# Nanobody design against nucleoside diphosphate kinase

The target is nucleoside diphosphate kinase from Desulforapulum autotrophicum: MERTLSIIKPDGVKKNLIGEVVKRFQDQGIHIAALKMMQLTQKQAQGFYAVHRERPFFNSLTEFMTSGPIVVMVLEGDDVIAKNRKLMGATNFKEAEEGTIRRDFATDIEKNVVHGSDAPETAAFEIGYFFNDMEIVG

The starting nanobody, numbered sequentially along its chain: QVQLVESGGGLVQAGGSLRLSCVVSGSIEDGYYVGWYRQAPGKQRELVAAINTGGTTYYVDSVKGRFTISKDNAKKTVYLQMNSLKPEDTADYFCNLHKYDSRSPDVWGQGTQVTVSS

This is the structural model for those sequences.
Amino acid sequence: MERTLSIIKPDGVKKNLIGEVVKRFQDQGIHIAALKMMQLTQKQAQGFYAVHRERPFFNSLTEFMTSGPIVVMVLEGDDVIAKNRKLMGATNFKEAEEGTIRRDFATDIEKNVVHGSDAPETAAFEIGYFFNDMEIVG
Amino acid sequence: QVQLVESGGGLVQAGGSLRLSCVVSGSIEDGYYVGWYRQAPGKQRELVAAINTGGTTYYVDSVKGRFTISKDNAKKTVYLQMNSLKPEDTADYFCNLHKYDSRSPDVWGQGTQVTVSS
């Protein structure tokens, strides 16, 4: 059974979208194997995004991801990486398909409501960054 | 397969101008940033400027006011207009494509040489 990491970003939490996002996952038959709310420290955000350290958006991304609480989830299901990314929609919300989370709720390319892992190997890293095995209840 | 092809480098006197082009070919997903990086001999590659799909631009302080990044979506081309060139701008210039908030590998062009003589 494939797993992916999902994050409701600080803008999604501020817009009261936790219930909406969870509902959309469950409506598609996606199982939520773990869920918690947390406030990232600067070091935690910088560690998660270390691959972006030399990118133009590194400072703004880590400042954004620490600007308020987030909800992190482990999603589980067949092809769940692709399914989650389809539900999220394109990063540019103006080009996201109708009915996707970003089309419905995002207002900015960078403040774009949700994060999802993009490949199996990156999903494994991202899940392990936020959850130990005891926290993934299945 | 996404490929980046740079052009427009060359030799120019200090105070002169060049325009670099980066043609993006292949199928790309939305949400990419296109950036220009440069590498002078004996130095590490550094960001110069970047532009996202929404048109937001980023510049390193040393080029602000002199360099302008822009895009032409119809031509799938990103430009770097370099004005008031200085000898310290001499470098190989590389186009880079990467996705916001993604661990997918970057795409790099092969580079174009810019030499600014005094």

All structures and effects on binding described here come from computation, and none has been measured.

Trial 1. Y33F/N52S changes CDR1 and CDR2. Y33 rests against target F57 and hydrogen-bonds to target E110, while N52 only grazes target I109 and E110. The modelled interaction gets weaker, so the starting design stays. F33 keeps the F57 contact but lacks the hydroxyl for E110, and binder Y100 also loses its bond to the E110 backbone. These lost bonds may explain the drop.

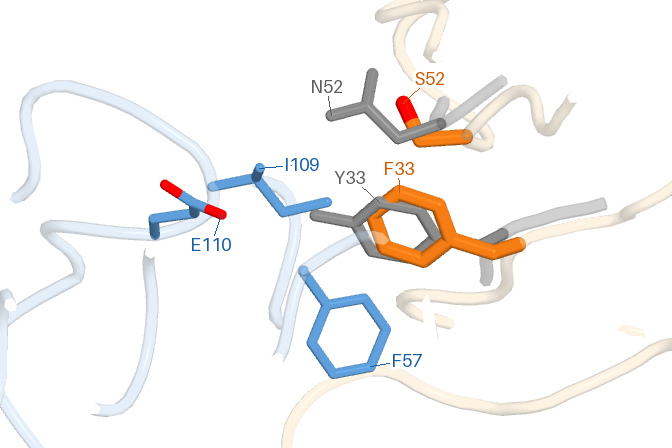
Y33F/N52S near target F57, I109 and E110, with old side chains gray, new ones orange and target residues blue. These views use one predicted model apiece and draw its polar contacts as dashes; the text counts only contacts that most of the models share.

Trial 2. D30Y/Y100K/S104H alters CDR1 and CDR3. D30 bonds to the backbone of target N92, Y100 lies against target F57, L61 and E110, and S104 brushes target D118. The modelled interaction is far weaker, and the changes are dropped. The complex cannot be placed with confidence, so the new contacts are unknown. Putting a charge in place of a ring beside hydrophobic residues is one plausible cause.

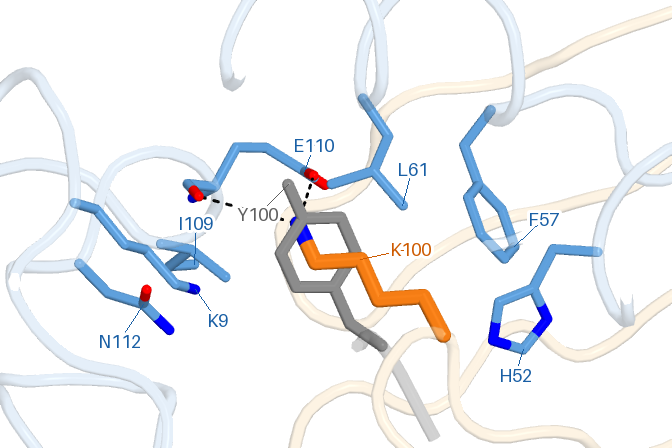
Y100K with target F57, L61, E110 and nearby residues.

Trial 3. Y58W/S102N replaces a CDR2 ring resting on target P56 and a CDR3 serine bonded to target H52 and D118. The pair weakens the modelled interaction and is discarded. W58 still meets P56, while N102 keeps the H52 bond and trades the D118 bond for one to the target G116 backbone. These contacts do not clearly explain the loss.

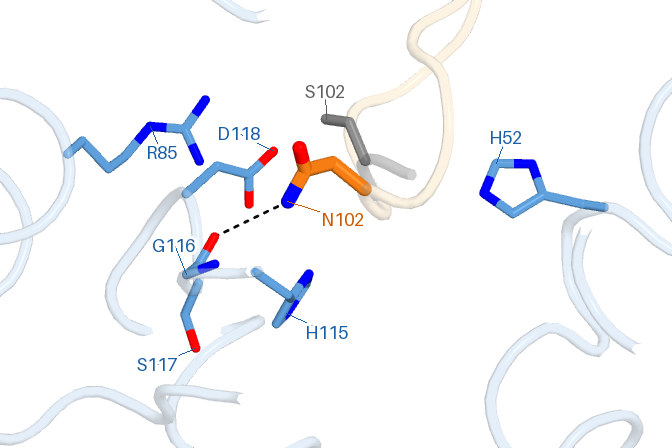
S102N among target H52, R85, G116 and D118.

Trial 4. T53I/Y58K changes two CDR2 residues: T53, at the fringe of target N92 and I109, and Y58, on target P56. The modelled interaction gets stronger, making this the best design so far. I53 settles against target T91 and I109, and K58 reaches target F57 and bonds to the P56 backbone. Covering I109 with a hydrophobic side chain probably helps, though either change could be responsible.

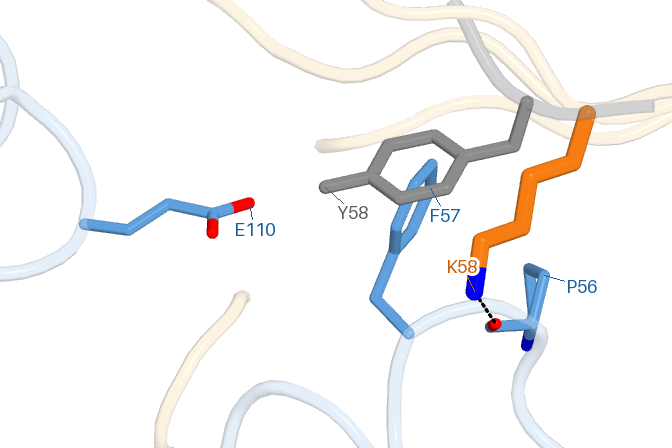
Y58K beside target P56, F57 and E110.

Trial 5. In CDR3, H98M/S104T replaces a histidine lying against target R55 and P56 and a serine bonded to target R55 and D118. A stronger modelled interaction results, and both changes are kept. M98 touches the same residues, T104 retains only the R55 bond, and binder Y33 now meets P56. Flexible, nonpolar methionine may fit this surface better than histidine.

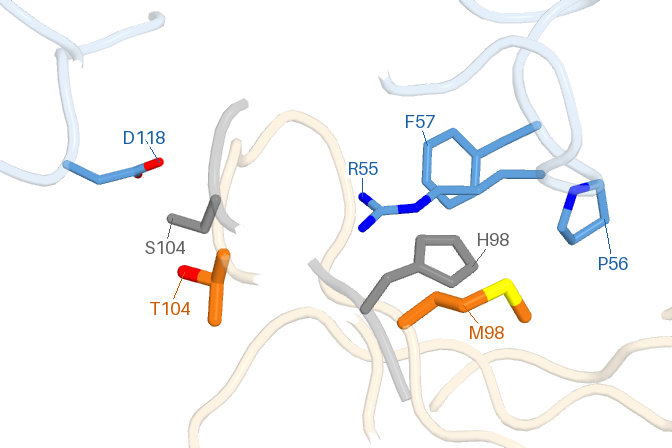
H98M/S104T with target R55, P56, F57 and D118.

Trial 6. E29K/K58Y reverses a CDR1 charge that has no lasting target contact and restores tyrosine where K58 touches target P56 and F57. The modelled interaction strengthens, and this becomes the best design so far. Y58 lies on P56 and hydrogen-bonds to target E110, while K29 makes no lasting contact. The new bond may contribute, and the return of tyrosine suggests that lysine was not essential to the gain in trial 4.

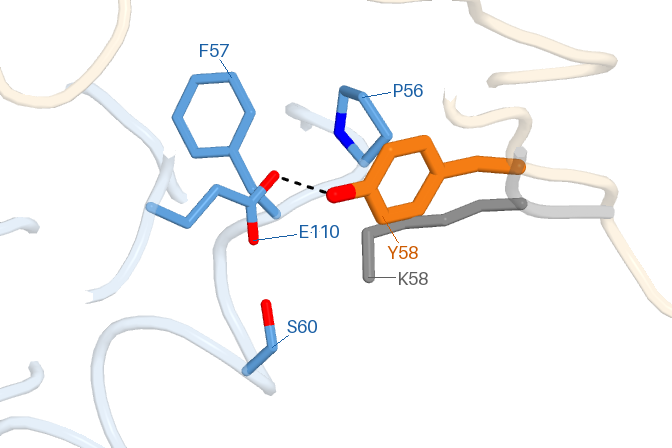
K58Y near target P56, F57, S60 and E110.

Trial 7. D101E/S102L/T104V falls within CDR3. D101 forms a salt bridge with target K9 and hydrogen bonds with target Y49, H52 and H115. S102 bonds to target H52, R55 and D118, and T104 to R55. Together the changes weaken the modelled interaction, and none is kept. E101 preserves the aspartate's contacts, but L102 loses the H52 and D118 bonds and V104 the R55 bond. Greasy side chains probably suit this polar patch poorly.

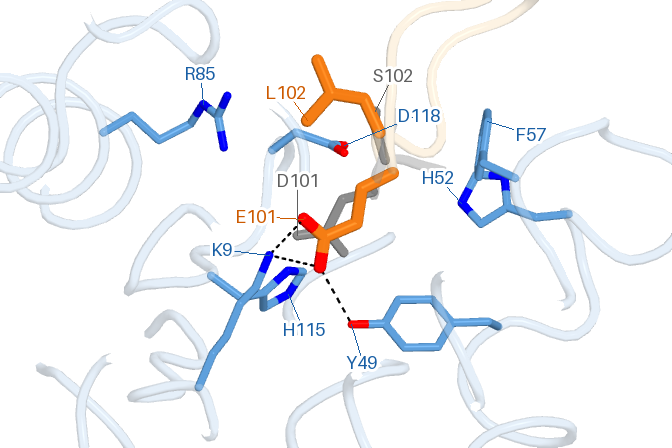
D101E/S102L with target K9, Y49, H52, H115 and D118.

Trial 8. N52F/S102N enlarges N52, which skims target I109 and E110, and S102, with its bonds to target H52, R55 and D118. The modelled interaction comes out weaker, so the best design so far is unchanged. F52 gains contact with I109 and E110, but N102 makes none of the serine's bonds, which may outweigh that gain.

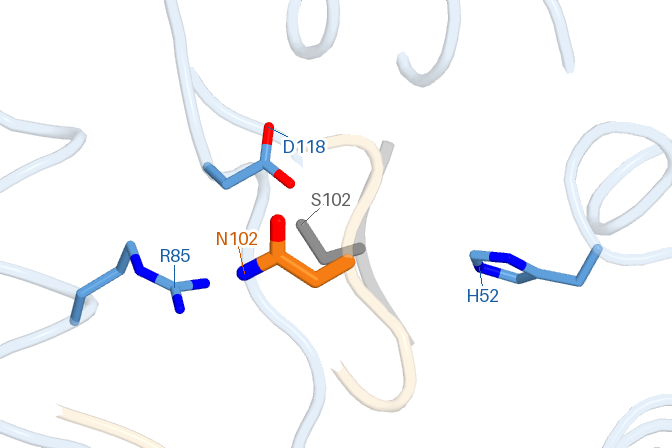
S102N near target H52, R85 and D118.

Trial 9. Y33F/Y100L replaces two tyrosines that both touch target F57 and hydrogen-bond to target E110, with Y100 also reaching target L61. The modelled interaction weakens sharply, and both tyrosines stay. The E110 bonds from both positions disappear, and L100 touches target I109 instead of L61. The drop is larger than in trial 1, which also includes Y33F, hinting that the ring at 100 matters.

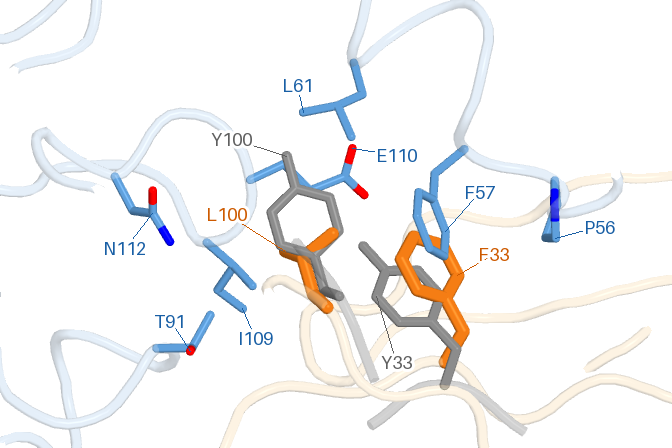
Y33F/Y100L with target F57, L61, I109 and E110.

Trial 10. I28N/G54E/S102Q touches all three CDRs. I28 has no lasting target contact, G54 grazes target I109, and S102 bonds to target H52, R55 and D118. The modelled interaction gets stronger, and all three changes carry forward. N28 stays clear of the target, E54 leans on I109, and Q102 keeps the H52 bond while adding one to target R85. Binder Y32 also engages target F57, I109 and E110. Glutamine's reach and the recruited ring may both help.

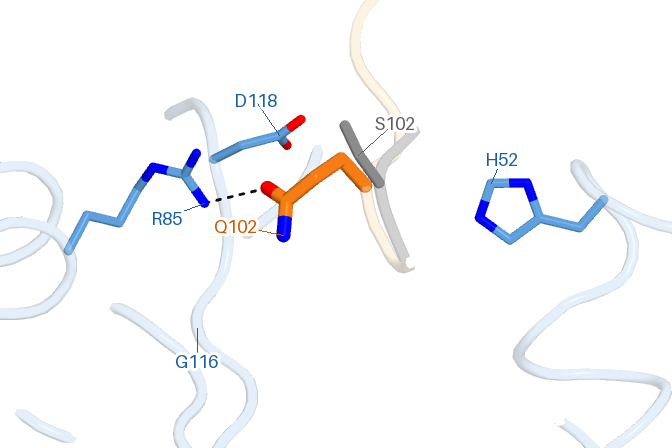
S102Q among target H52, R85, G116 and D118.

Trial 11. Y32K/I53Y alters the CDR1 ring that covers target F57 and I109 and bonds to target E110, along with I53, which touches target N92 and I109. A much weaker modelled interaction follows, and the changes are dropped. K32 forms a salt bridge with E110 but leaves I109, while Y53 keeps the isoleucine's partners. The charge pair seems a poor substitute for the ring, though crowding by Y53 is also possible.

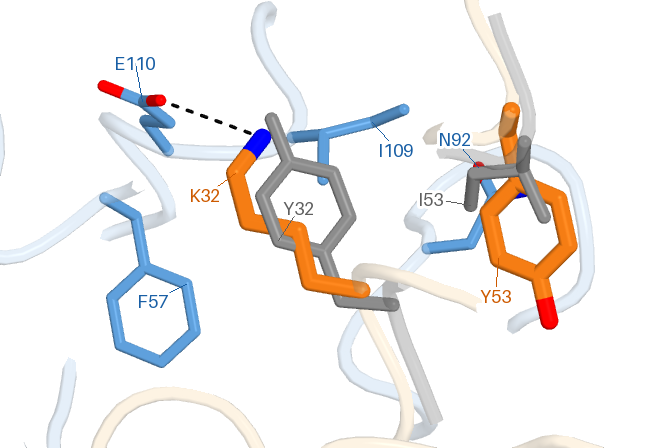
Y32K/I53Y with target F57, N92, I109 and E110.

Trial 12. N52S/M98E changes N52, now without lasting target contact, and M98, which spans target R55, P56 and F57. The modelled interaction is far weaker, so neither is kept. S52 stays out of contact, and E98 makes a salt bridge with R55 but gives up P56 and F57. Losing that nonpolar contact probably costs more than the bridge returns.

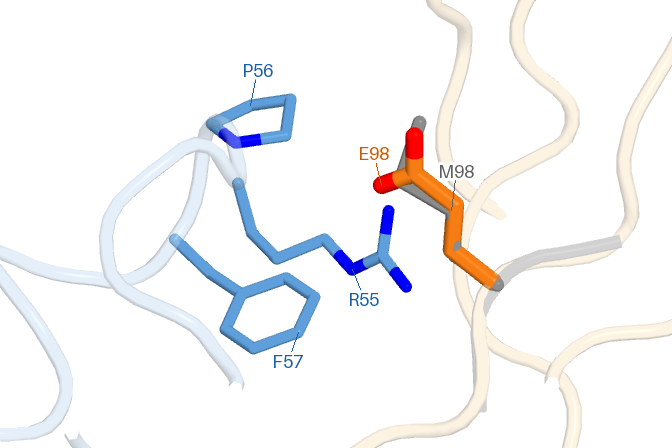
M98E beside target R55, P56 and F57.

Trial 13. Y32F/Y100W swaps two rings. Y32 bonds to target E110, and Y100 sits among target F57, L61, T91 and E110. This greatly weakens the modelled interaction and is not retained. F32 loses the E110 bond, W100 leaves T91, and binder D101 loses its bonds to target Y49 and H52. Bulky tryptophan may be disturbing the neighbouring part of CDR3.

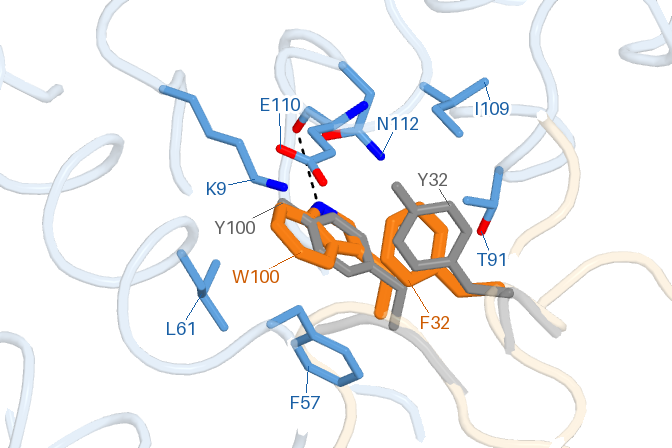
Y32F/Y100W with target F57, L61, T91, I109 and E110.

Trial 14. I53V/R103T shortens I53, on target N92 and I109, and R103, which runs along target F48, T122 and F125 to a salt bridge with target E126. The modelled interaction gets weaker, and the longer residues stay. V53 hardly reaches I109, while T103 loses T122 and the bonds to F48 and target D118, and meets E126 with only a hydrogen bond. Both sites appear to need the length.

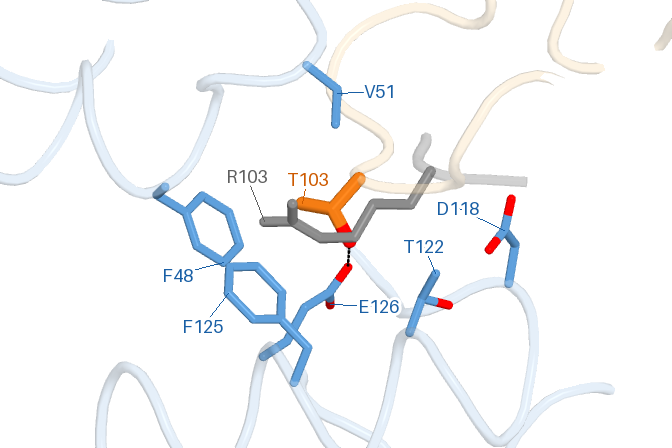
R103T with target F48, D118, T122, F125 and E126.

Trial 15. K29G/M98W replaces K29, which by now touches target A90 and T91 and forms a salt bridge with target E97, and M98, on target R55, P56 and F57. The modelled interaction becomes much weaker, and the pair is discarded. The nanobody sits differently: G29 loses contact, W98 misses F57, and binder Y32 lets go of target F57, I109 and E110. The lost lysine or the added bulk could drive the move.

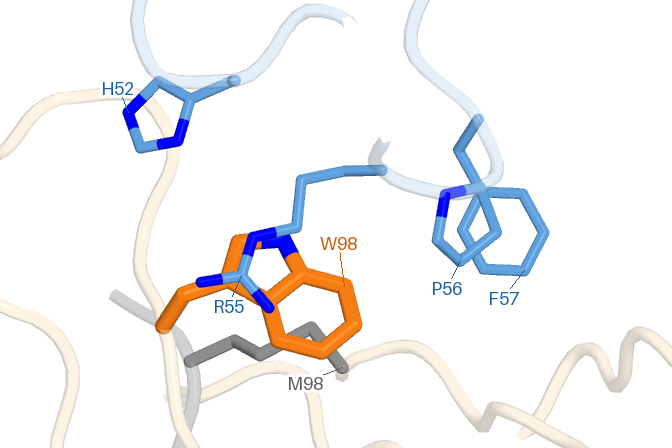
M98W near target H52, R55, P56 and F57.

Trial 16. K29Y/Q102R replaces the lysine paired with target E97 and the glutamine bonded to target H52 and R85. The result is a weaker modelled interaction, so both are dropped. Y29 only brushes target E95. The nanobody moves, with R102 occupying the target F48, T122, F125 and E126 site where binder R103 sat, and binder I53 leaving the target. That site seems to attract arginine, here at a cost elsewhere.

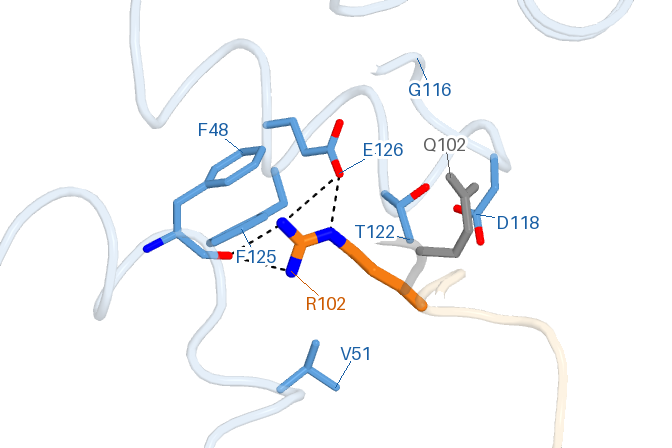
Q102R with target F48, D118, T122, F125 and E126.

Trial 17. K29E/Q102S restores the starting residues in place of K29, at target E97, and Q102, at target H52 and R85. The modelled interaction weakens, leaving the best design so far in place. E29 has no lasting contact, S102 bonds to target H52, R55 and D118, and binder Y32 disengages. This suggests that K29, Q102 or both help position Y32.

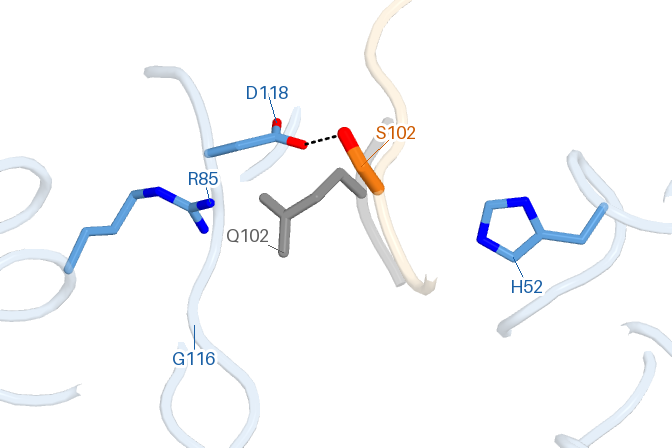
Q102S among target H52, R85, G116 and D118.

Trial 18. Y32F/Y58V changes the tyrosine bonded to target E110 and the one resting on target P56. The modelled interaction is weaker, and neither change is kept. F32 holds its ring contacts without the E110 bond, and the smaller V58 still touches P56. The missing hydroxyl is a likely contributor, and the milder drop than in trial 13 points to an extra cost from Y100W there.

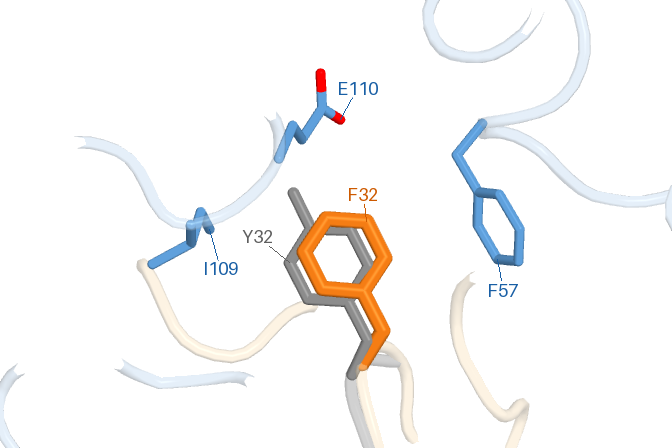
Y32F beside target F57, I109 and E110.

The best design overall comes from trial 10. It carries I28N/E29K/T53I/G54E/H98M/S102Q/S104T, and its modelled interaction is far stronger than the starting design's, with a confidently predicted interface.

Its sequence is: QVQLVESGGGLVQAGGSLRLSCVVSGSNKDGYYVGWYRQAPGKQRELVAAINIEGTTYYVDSVKGRFTISKDNAKKTVYLQMNSLKPEDTADYFCNLMKYDQRTPDVWGQGTQVTVSS

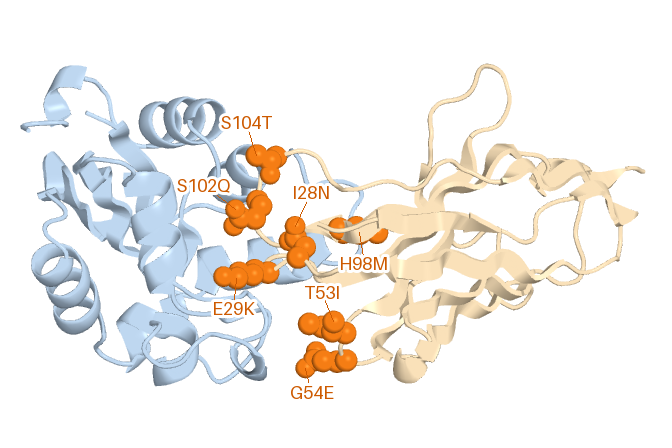
The whole final complex, with the target pale blue, the binder pale orange and side chains that differ from the start as orange spheres.

Because every trial combines changes, preferences at single positions are inferences. The predictions favor nonpolar cover over target P56, F57, L61 and I109, along with hydrogen bonds to target E110. On the binder, that means tyrosine at 32, 33, 58 and 100, methionine at 98 and isoleucine at 53.

Elsewhere they favor polar and charged partners. Binder 101 carries an acid for target K9, Y49 and H115, and 102 a glutamine for target H52 and R85. Arginine at 103 lies along target F48 and F125 to reach E126, and threonine at 104 bonds to target D118. Binder K29, D30 and D106 pair with target E97, R85 and R55, respectively.

The predictions disfavor removing the hydroxyl at binder 32 or 33, putting tryptophan at 98 or 100, shortening 53 and 103, and making 102 and 104 hydrophobic. They also disfavor trading nonpolar contact for a salt bridge at 32 or 98.